# Antibody Fv variants against a Dictyoglomus DUF4387 domain-containing protein

Target, the DUF4387 domain-containing protein from Dictyoglomus: MRHKLIDLAKVIRTKNSGPFILTIDIIFKDSYVYKRLKEIDYFSKVWWAQVYGINLDDVISVIYFDPVSAVKANIKRRVPSGSPGDTDVYGAQQHAPLLEVEIDV

Starting Fv, numbered sequentially along each chain: VH: EVQLVQSGAEVKKPGESLKISCKGSGYTSTLYVFAWVRQMPGKGLEWMGMIYMLRSNTRYSPSFQGQVTISADKSITTAYLQWSSLKASDTAMYYCARTKDPTSLEFAYWGQGTLVTVSS VL: DIVMTQTPLSSPVTLGQPASISCRSSQSIADSDGDSYLSWLQQRPGQPPRLLIYKVSNRASGVPDRFSGSGAGTDFTLKISRVEAEDVGVYYCMQVLTTPYTFGGGTKVEIK

A model of the two together, with the target as the first chain:
Amino acid sequence: MRHKLIDLAKVIRTKNSGPFILTIDIIFKDSYVYKRLKEIDYFSKVWWAQVYGINLDDVISVIYFDPVSAVKANIKRRVPSGSPGDTDVYGAQQHAPLLEVEIDV
Amino acid sequence: EVQLVQSGAEVKKPGESLKISCKGSGYTSTLYVFAWVRQMPGKGLEWMGMIYMLRSNTRYSPSFQGQVTISADKSITTAYLQWSSLKASDTAMYYCARTKDPTSLEFAYWGQGTLVTVSS
Amino acid sequence: DIVMTQTPLSSPVTLGQPASISCRSSQSIADSDGDSYLSWLQQRPGQPPRLLIYKVSNRASGVPDRFSGSGAGTDFTLKISRVEAEDVGVYYCMQVLTTPYTFGGGTKVEIK
């Protein structure tokens, strides 16, 4: 069954963890949903790369934090290229990509 | 099963514009990537660029940046490759490819190819 | 850009015998967890490319087990344990760690 991530999440938040690192947290409402998604490594580095439109090498780490049913990703921030169509605008896109995501649970 | 169906062969003259398409079927997820690959006659494969369907953002190979435009229409699961002004050197076979699922960069699906011939 | 170098350029093989294709990257294509993002594609004459192997050693759906991949870091190998007539074509390695994604120059497998 397909659900919007924003409907499954209690909290989606982002922080700058340095000039070149963006940290994203997703905290789930239902711990059973969280555990099923963790078991299949649903939020793999590839998943984060596809959601944010970045290279795999820019996804530094993905950490599951069971006590609060959360998954955390750290991604590299890059200086935009000289191409406007290719530019990932960090400030405008911090948590925005996650708002449109659907998950098939 | 996912199938990628590309638009038909094109015969064009230098300076003309062209937009070719790659339509996916049998699948409704938005977490995938369409890539475009050029194969010049008798040559190997060249990655031209790709579009992330979720937000329609693009990445281009430096060799193709500014030479083509990659775009998409999510409502009909279709990716496009577009030239504003074709050159004879654009004569090639153009393939689209798509990732299988949101958790792997596995370009599992390939279109049949679109032959573009540009001659005076 | 990561340059992918394939050897040999051409691999004539007797039917039923093994074939081995090498791919070397100009820099590591492994992520911080050590997973290498190397795919192998097959292109039969007159056909589009077909995915054989992803992430070095994982066979794509429908790919026979006579195809196997190995390697890590910068050195990768595709093996065909017993070449069949349908295996004739050009084989490409492809890295998908970082854009621009890049292909090797191709290896033509043919029956002698």

All structures and binding outcomes here are computed predictions, with no experiment behind them.

## Heavy valine 33 to isoleucine

Computed binding is essentially unaltered by isoleucine at heavy position 33. In CDR-H1, valine only grazes target Gln50, whereas the longer isoleucine rests against it. Elsewhere, heavy Arg55 gains contact with target Tyr90 and light Leu97 loses contact with target Asp57. The starting design remains the baseline.

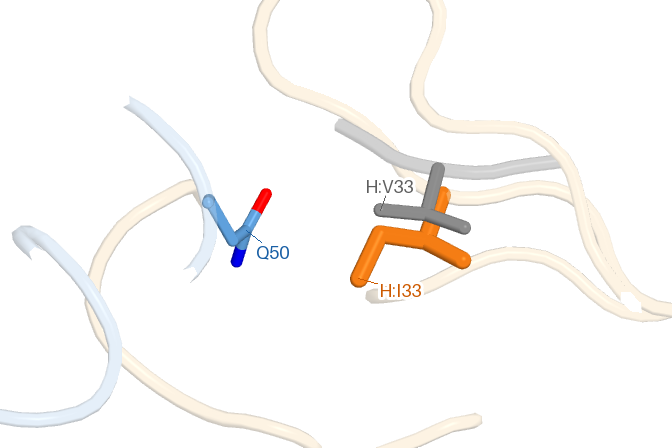
Heavy valine 33 to isoleucine beside target Gln50, with the old side chain gray, the new one orange and the target blue. The close-ups each come from a single predicted structure, whose polar contacts are dashed; the discussion ignores those that don't recur across predictions.

## Heavy arginine 59 to glutamine

With glutamine here, the Fv is predicted to bind less readily. The CDR-H2 arginine hydrogen-bonds to the backbone of target Gly53, while the shorter glutamine merely brushes Ile54 and Asn55. The lost bond may contribute to the decline.

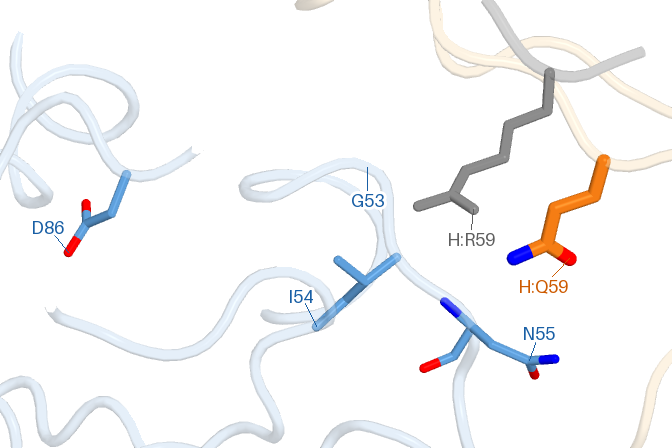
Heavy arginine 59 to glutamine near target Gly53, Ile54 and Asn55.

## Heavy tyrosine 52 to arginine

When this CDR-H2 arginine enters the baseline, predicted binding is essentially unchanged. Like tyrosine, it is long enough to lie against target Gln50 and Gly53. It adds a hydrogen bond to the target Ile54 backbone, perhaps offset by the loss of one between heavy Asp101 and target Gln50.

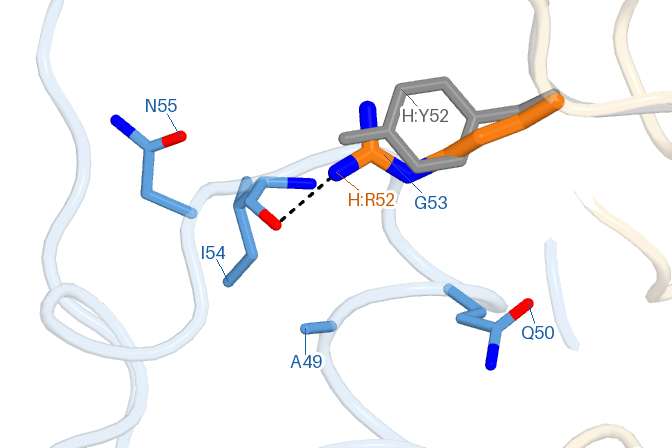
Heavy tyrosine 52 to arginine near target Gln50, Gly53 and Ile54.

## Heavy leucine 105 to methionine

Modelled binding after the edit to methionine is stronger. The CDR-H3 leucine scarcely reaches target Val46 and Leu56, but methionine packs against Val46. Its flexible, unbranched side chain probably fits this nonpolar patch better. This variant becomes the baseline.

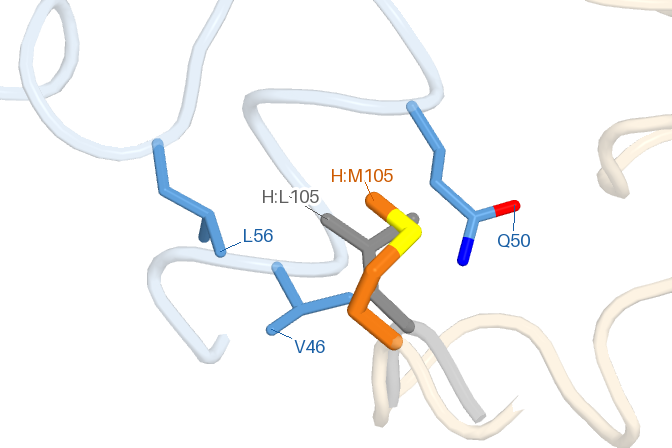
Heavy leucine 105 to methionine near target Val46, Gln50 and Leu56.

## Heavy asparagine 57 to isoleucine and light tyrosine 37 to tryptophan

The computed result for this pair is tighter binding. Heavy Ile57 trades asparagine's hydrogen bond to the target Gly53 backbone for packing on that residue. In CDR-L1, light Trp37 covers target Val46 as well as Leu56, which tyrosine already contacts. Greater nonpolar burial is a plausible cause, though neither edit is tested alone. Both join the baseline.

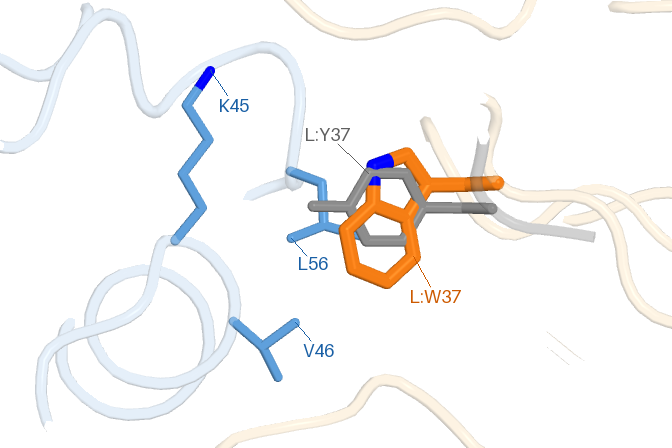
Light tyrosine 37 to tryptophan near target Lys45, Val46 and Leu56.

## Heavy valine 33 to isoleucine and heavy phenylalanine 34 to isoleucine

Carrying both CDR-H1 isoleucines, the Fv is expected to bind more readily. Heavy residue 33 now meets target Gln50 with either side chain, and heavy residue 34 has no lasting target contact in either form. The heavy Pro102 backbone gains a hydrogen bond to target Gln50, suggesting an indirect loop adjustment. Heavy Ile33 alone is neutral in the starting design, but that background differs, so the credit stays with the pair. Both are carried forward.

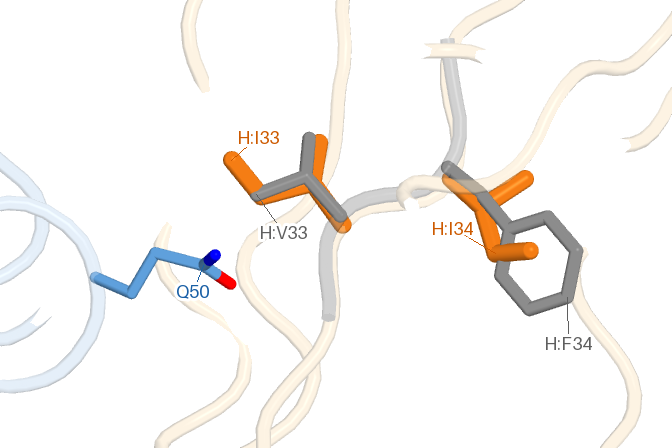
Heavy valine 33 and phenylalanine 34, each changed to isoleucine, with target Gln50.

## Light aspartate 31 to proline

Introducing this proline into the baseline weakens predicted binding. Both old and new residues only skim target Lys45, but neighbouring light Ser32 loses its hydrogen bonds to Lys45 and the target Ile60 backbone. Proline's constrained backbone may reshape CDR-L1.

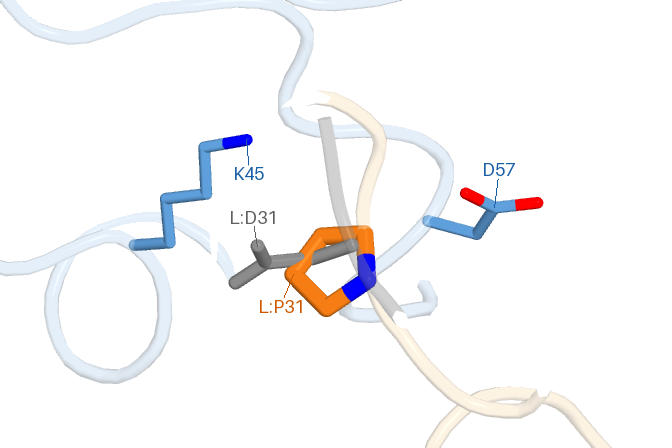
Light aspartate 31 to proline near target Lys45 and Asp57.

## Heavy arginine 59 to glutamine and light aspartate 33 to tryptophan

Predicted binding after these edits is far weaker. Heavy Gln59 keeps the bond to target Gly53 this time. Light Trp33 lies against target Lys45, Ser61 and Val62 but cannot form aspartate's salt bridge to Lys45. Hydrogen bonds from light Ser32 to target Lys45 and light Leu97 to target Leu56 also disappear. The bulky ring may disturb the light-chain loops, although the glutamine edit is unfavorable alone in the starting design.

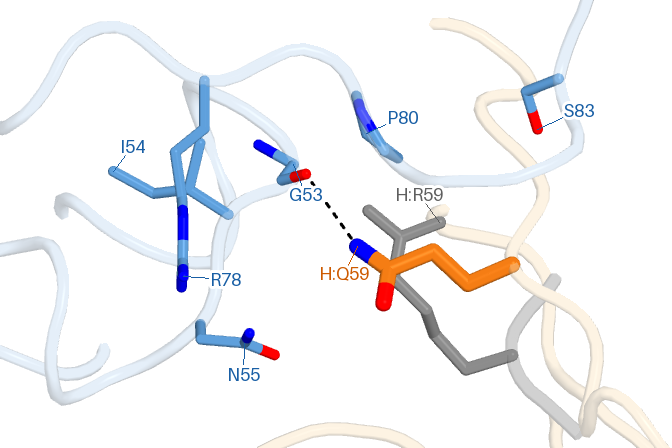
Heavy arginine 59 to glutamine near target Gly53, Asn55 and Arg78.

## Heavy threonine 28 to serine and heavy tyrosine 52 to aspartate

Much weaker binding is computed for this pair. Heavy Ser28 preserves a backbone hydrogen bond to target Arg2. Heavy Asp52, however, gives up tyrosine's packing on target Gln50 and Gly53 and its bond, present in this baseline, to the Ile54 backbone. Heavy Leu54 and Ile57 lose packing too, while heavy Arg55 gains hydrogen bonds. A short, charged side chain probably covers this surface poorly.

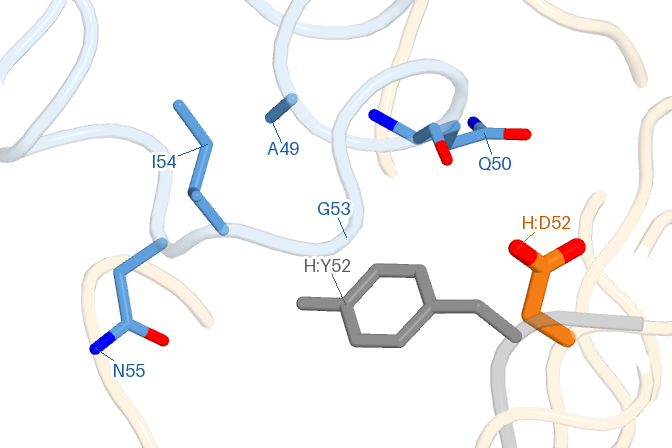
Heavy tyrosine 52 to aspartate near target Gln50, Gly53 and Ile54.

## Heavy serine 29 to arginine and light tryptophan 37 to glycine

With both edits, the Fv is predicted to bind far less readily. Heavy Arg29 forms a salt bridge with target Asp104, where serine has no stable contact. Light Gly37 leaves target Val46 and Leu56 without the tryptophan ring, and heavy Met105 loses its contact with Leu56. Uncovering that patch likely outweighs the new charge pair.

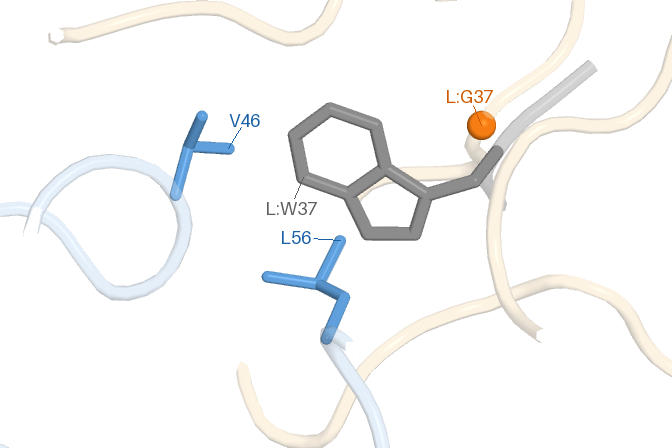
Light tryptophan 37 to glycine near target Val46 and Leu56.

## Heavy leucine 31 to lysine and heavy arginine 59 to glutamate

When these edits enter the baseline, predicted binding is greatly weakened. Beforehand, heavy Leu31 sits against target Trp47, Gln50 and Val51, and heavy Arg59 bonds to the target Gly53 backbone. The variant cannot be placed reliably on the target, so its contacts are unknown. Burying a charge and removing a hydrogen-bond donor are both possible costs.

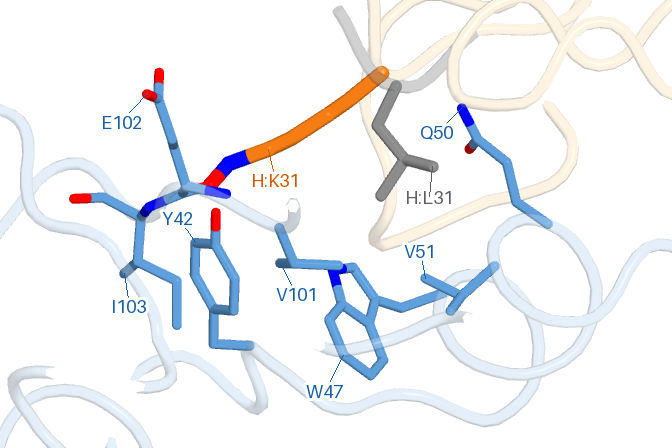
Heavy leucine 31 to lysine with target Trp47, Gln50 and Val51.

## Heavy aspartate 101 to arginine

Modelled binding after this charge reversal is about the same. Both CDR-H3 residues bond to target Gln50 through their backbone, which may explain why the side chain matters little. The baseline keeps aspartate.

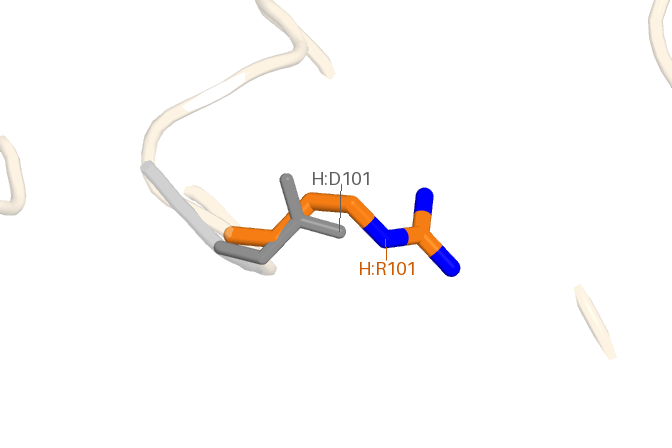
Heavy aspartate 101 to arginine, with no target residue close enough to be drawn.

## Heavy serine 29 to lysine and light leucine 97 to tryptophan

The computed outcome for these edits is weaker binding. Heavy Lys29 gains a salt bridge to target Asp104. In CDR-L3, light Trp97 still contacts target Leu56 and Asp57 but lacks leucine's backbone-to-backbone bond with Leu56. Light Ser32 also loses its bond to target Ile60, and light Thr98 its packing on target Asn55. The larger ring may displace these loops.

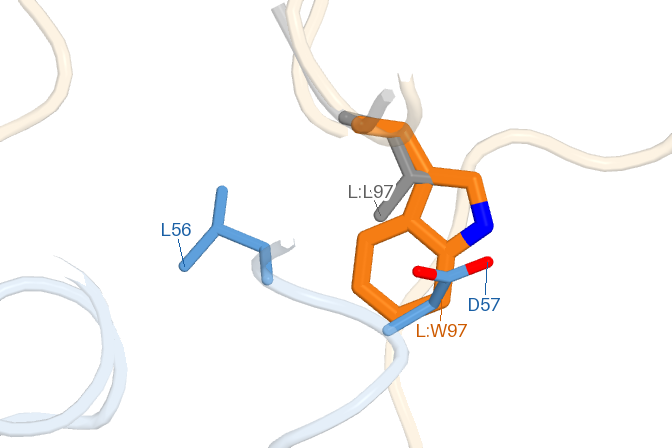
Light leucine 97 to tryptophan near target Leu56 and Asp57.

## Heavy leucine 54 to phenylalanine and heavy serine 104 to arginine

Bearing this pair, the Fv is expected to bind much as before. Heavy Phe54 extends leucine's contact with target Val51 to Pro97, Glu100 and Val101, while heavy Arg104, like serine, hardly reaches target Val46. The contacts do not explain why the wider packing brings no gain, and neither edit is kept.

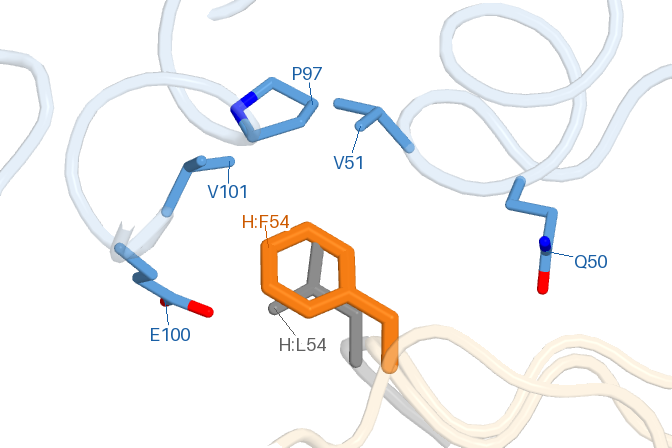
Heavy leucine 54 to phenylalanine near target Val51, Pro97, Glu100 and Val101.

## Heavy leucine 31 to isoleucine and light aspartate 33 to asparagine

Adding these edits to the baseline leaves predicted binding essentially unchanged. Heavy Ile31 retains target Gln50 and Val51 and exchanges Trp47 for Val101. Light Asn33 stays against target Lys45 without the salt bridge. That bridge may be dispensable, or new contacts, such as a bond from heavy Thr99 to target Gln50, may compensate. The baseline stands.

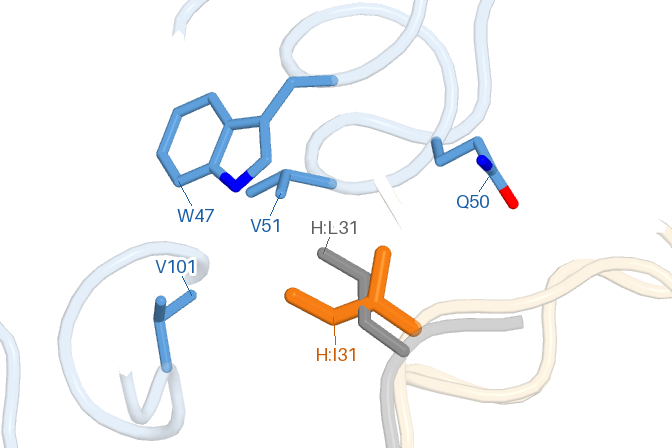
Heavy leucine 31 to isoleucine near target Trp47, Gln50, Val51 and Val101.

## Heavy proline 102 to lysine and heavy methionine 105 to tyrosine

Binding after these CDR-H3 edits is predicted to be weaker. Heavy Lys102 lies along target Tyr42 and Trp47 but lacks proline's backbone bond to Gln50. Heavy Tyr105 adds target Gln50 to methionine's contacts, and heavy Thr103 loses its backbone bond to target Ser44. Loop shape may matter more here than added packing.

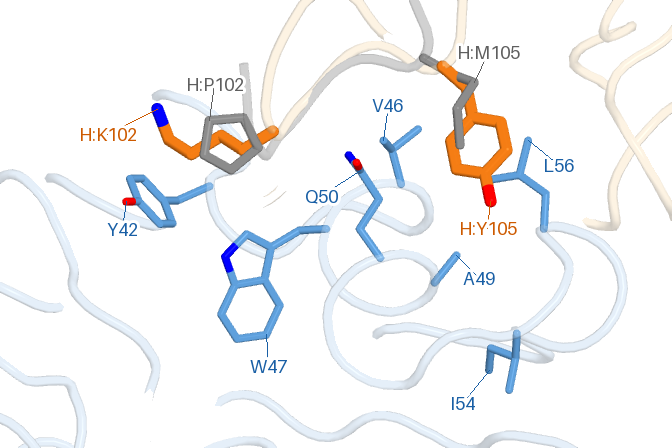
Heavy proline 102 to lysine and methionine 105 to tyrosine near target Tyr42, Val46, Trp47 and Gln50.

## Light threonine 99 to serine

Computed binding for this CDR-L3 serine is about level with the baseline. It loses threonine's packing and side-chain hydrogen bond with target Asn55 but keeps the backbone bond, which apparently suffices. Threonine stays.

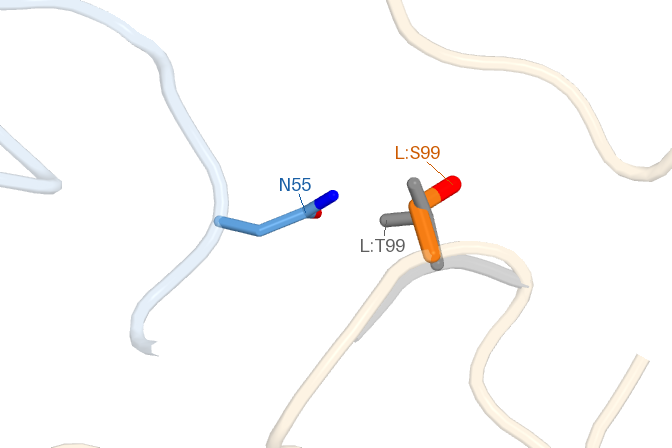
Light threonine 99 to serine beside target Asn55.

## Heavy serine 104 to threonine

With threonine here, the Fv is predicted to bind as before. Either residue only grazes target Val46 and Gln50, so the extra methyl group probably buries little surface. Serine stays.

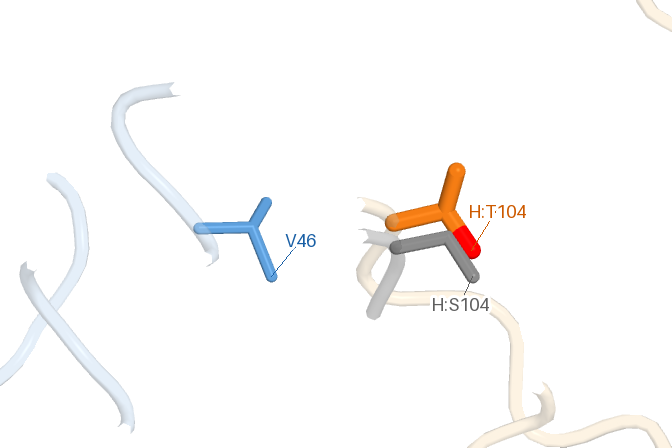
Heavy serine 104 to threonine beside target Val46.

## The final design and what the predictions favor

The best design combines heavy valine 33 to isoleucine, phenylalanine 34 to isoleucine, asparagine 57 to isoleucine and leucine 105 to methionine with light tyrosine 37 to tryptophan. Its interface is confidently modelled, and its predicted binding is far stronger than that of the starting design.

Final Fv: VH: EVQLVQSGAEVKKPGESLKISCKGSGYTSTLYIIAWVRQMPGKGLEWMGMIYMLRSITRYSPSFQGQVTISADKSITTAYLQWSSLKASDTAMYYCARTKDPTSMEFAYWGQGTLVTVSS VL: DIVMTQTPLSSPVTLGQPASISCRSSQSIADSDGDSWLSWLQQRPGQPPRLLIYKVSNRASGVPDRFSGSGAGTDFTLKISRVEAEDVGVYYCMQVLTTPYTFGGGTKVEIK

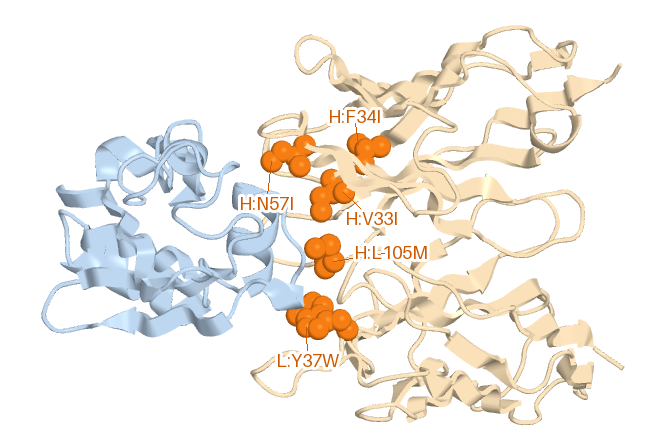
The final complex, with the target pale blue, the Fv pale orange and side chains that differ from the start as orange spheres.

The predictions favor nonpolar cover over target Val46 and Leu56, supplied by flexible heavy Met105 and aromatic light Trp37. Across target Gln50, Val51 and Gly53, they favor hydrophobic side chains at heavy 31, 33, 54 and 57, a large one such as tyrosine or arginine at heavy 52, and arginine over glutamine at heavy 59.

Hydrogen bonds surround this packing: from the heavy CDR-H3 backbone to target Ser44 and Gln50, from light Ser32 to target Lys45 and Ile60, and from light 97 to 99 to target Asn55 and Leu56. A small polar residue suits light 33, while heavy 101, heavy 104 and light 99 tolerate the edits tried.

The predictions argue against proline at light 31 and, on the less certain evidence of paired edits, against tryptophan at light 33 or 97, glycine at light 37, lysine at heavy 31, aspartate at heavy 52, and heavy Lys102 with Tyr105. Extra contacts or a peripheral salt bridge do not appear to repay lost central packing or backbone hydrogen bonds.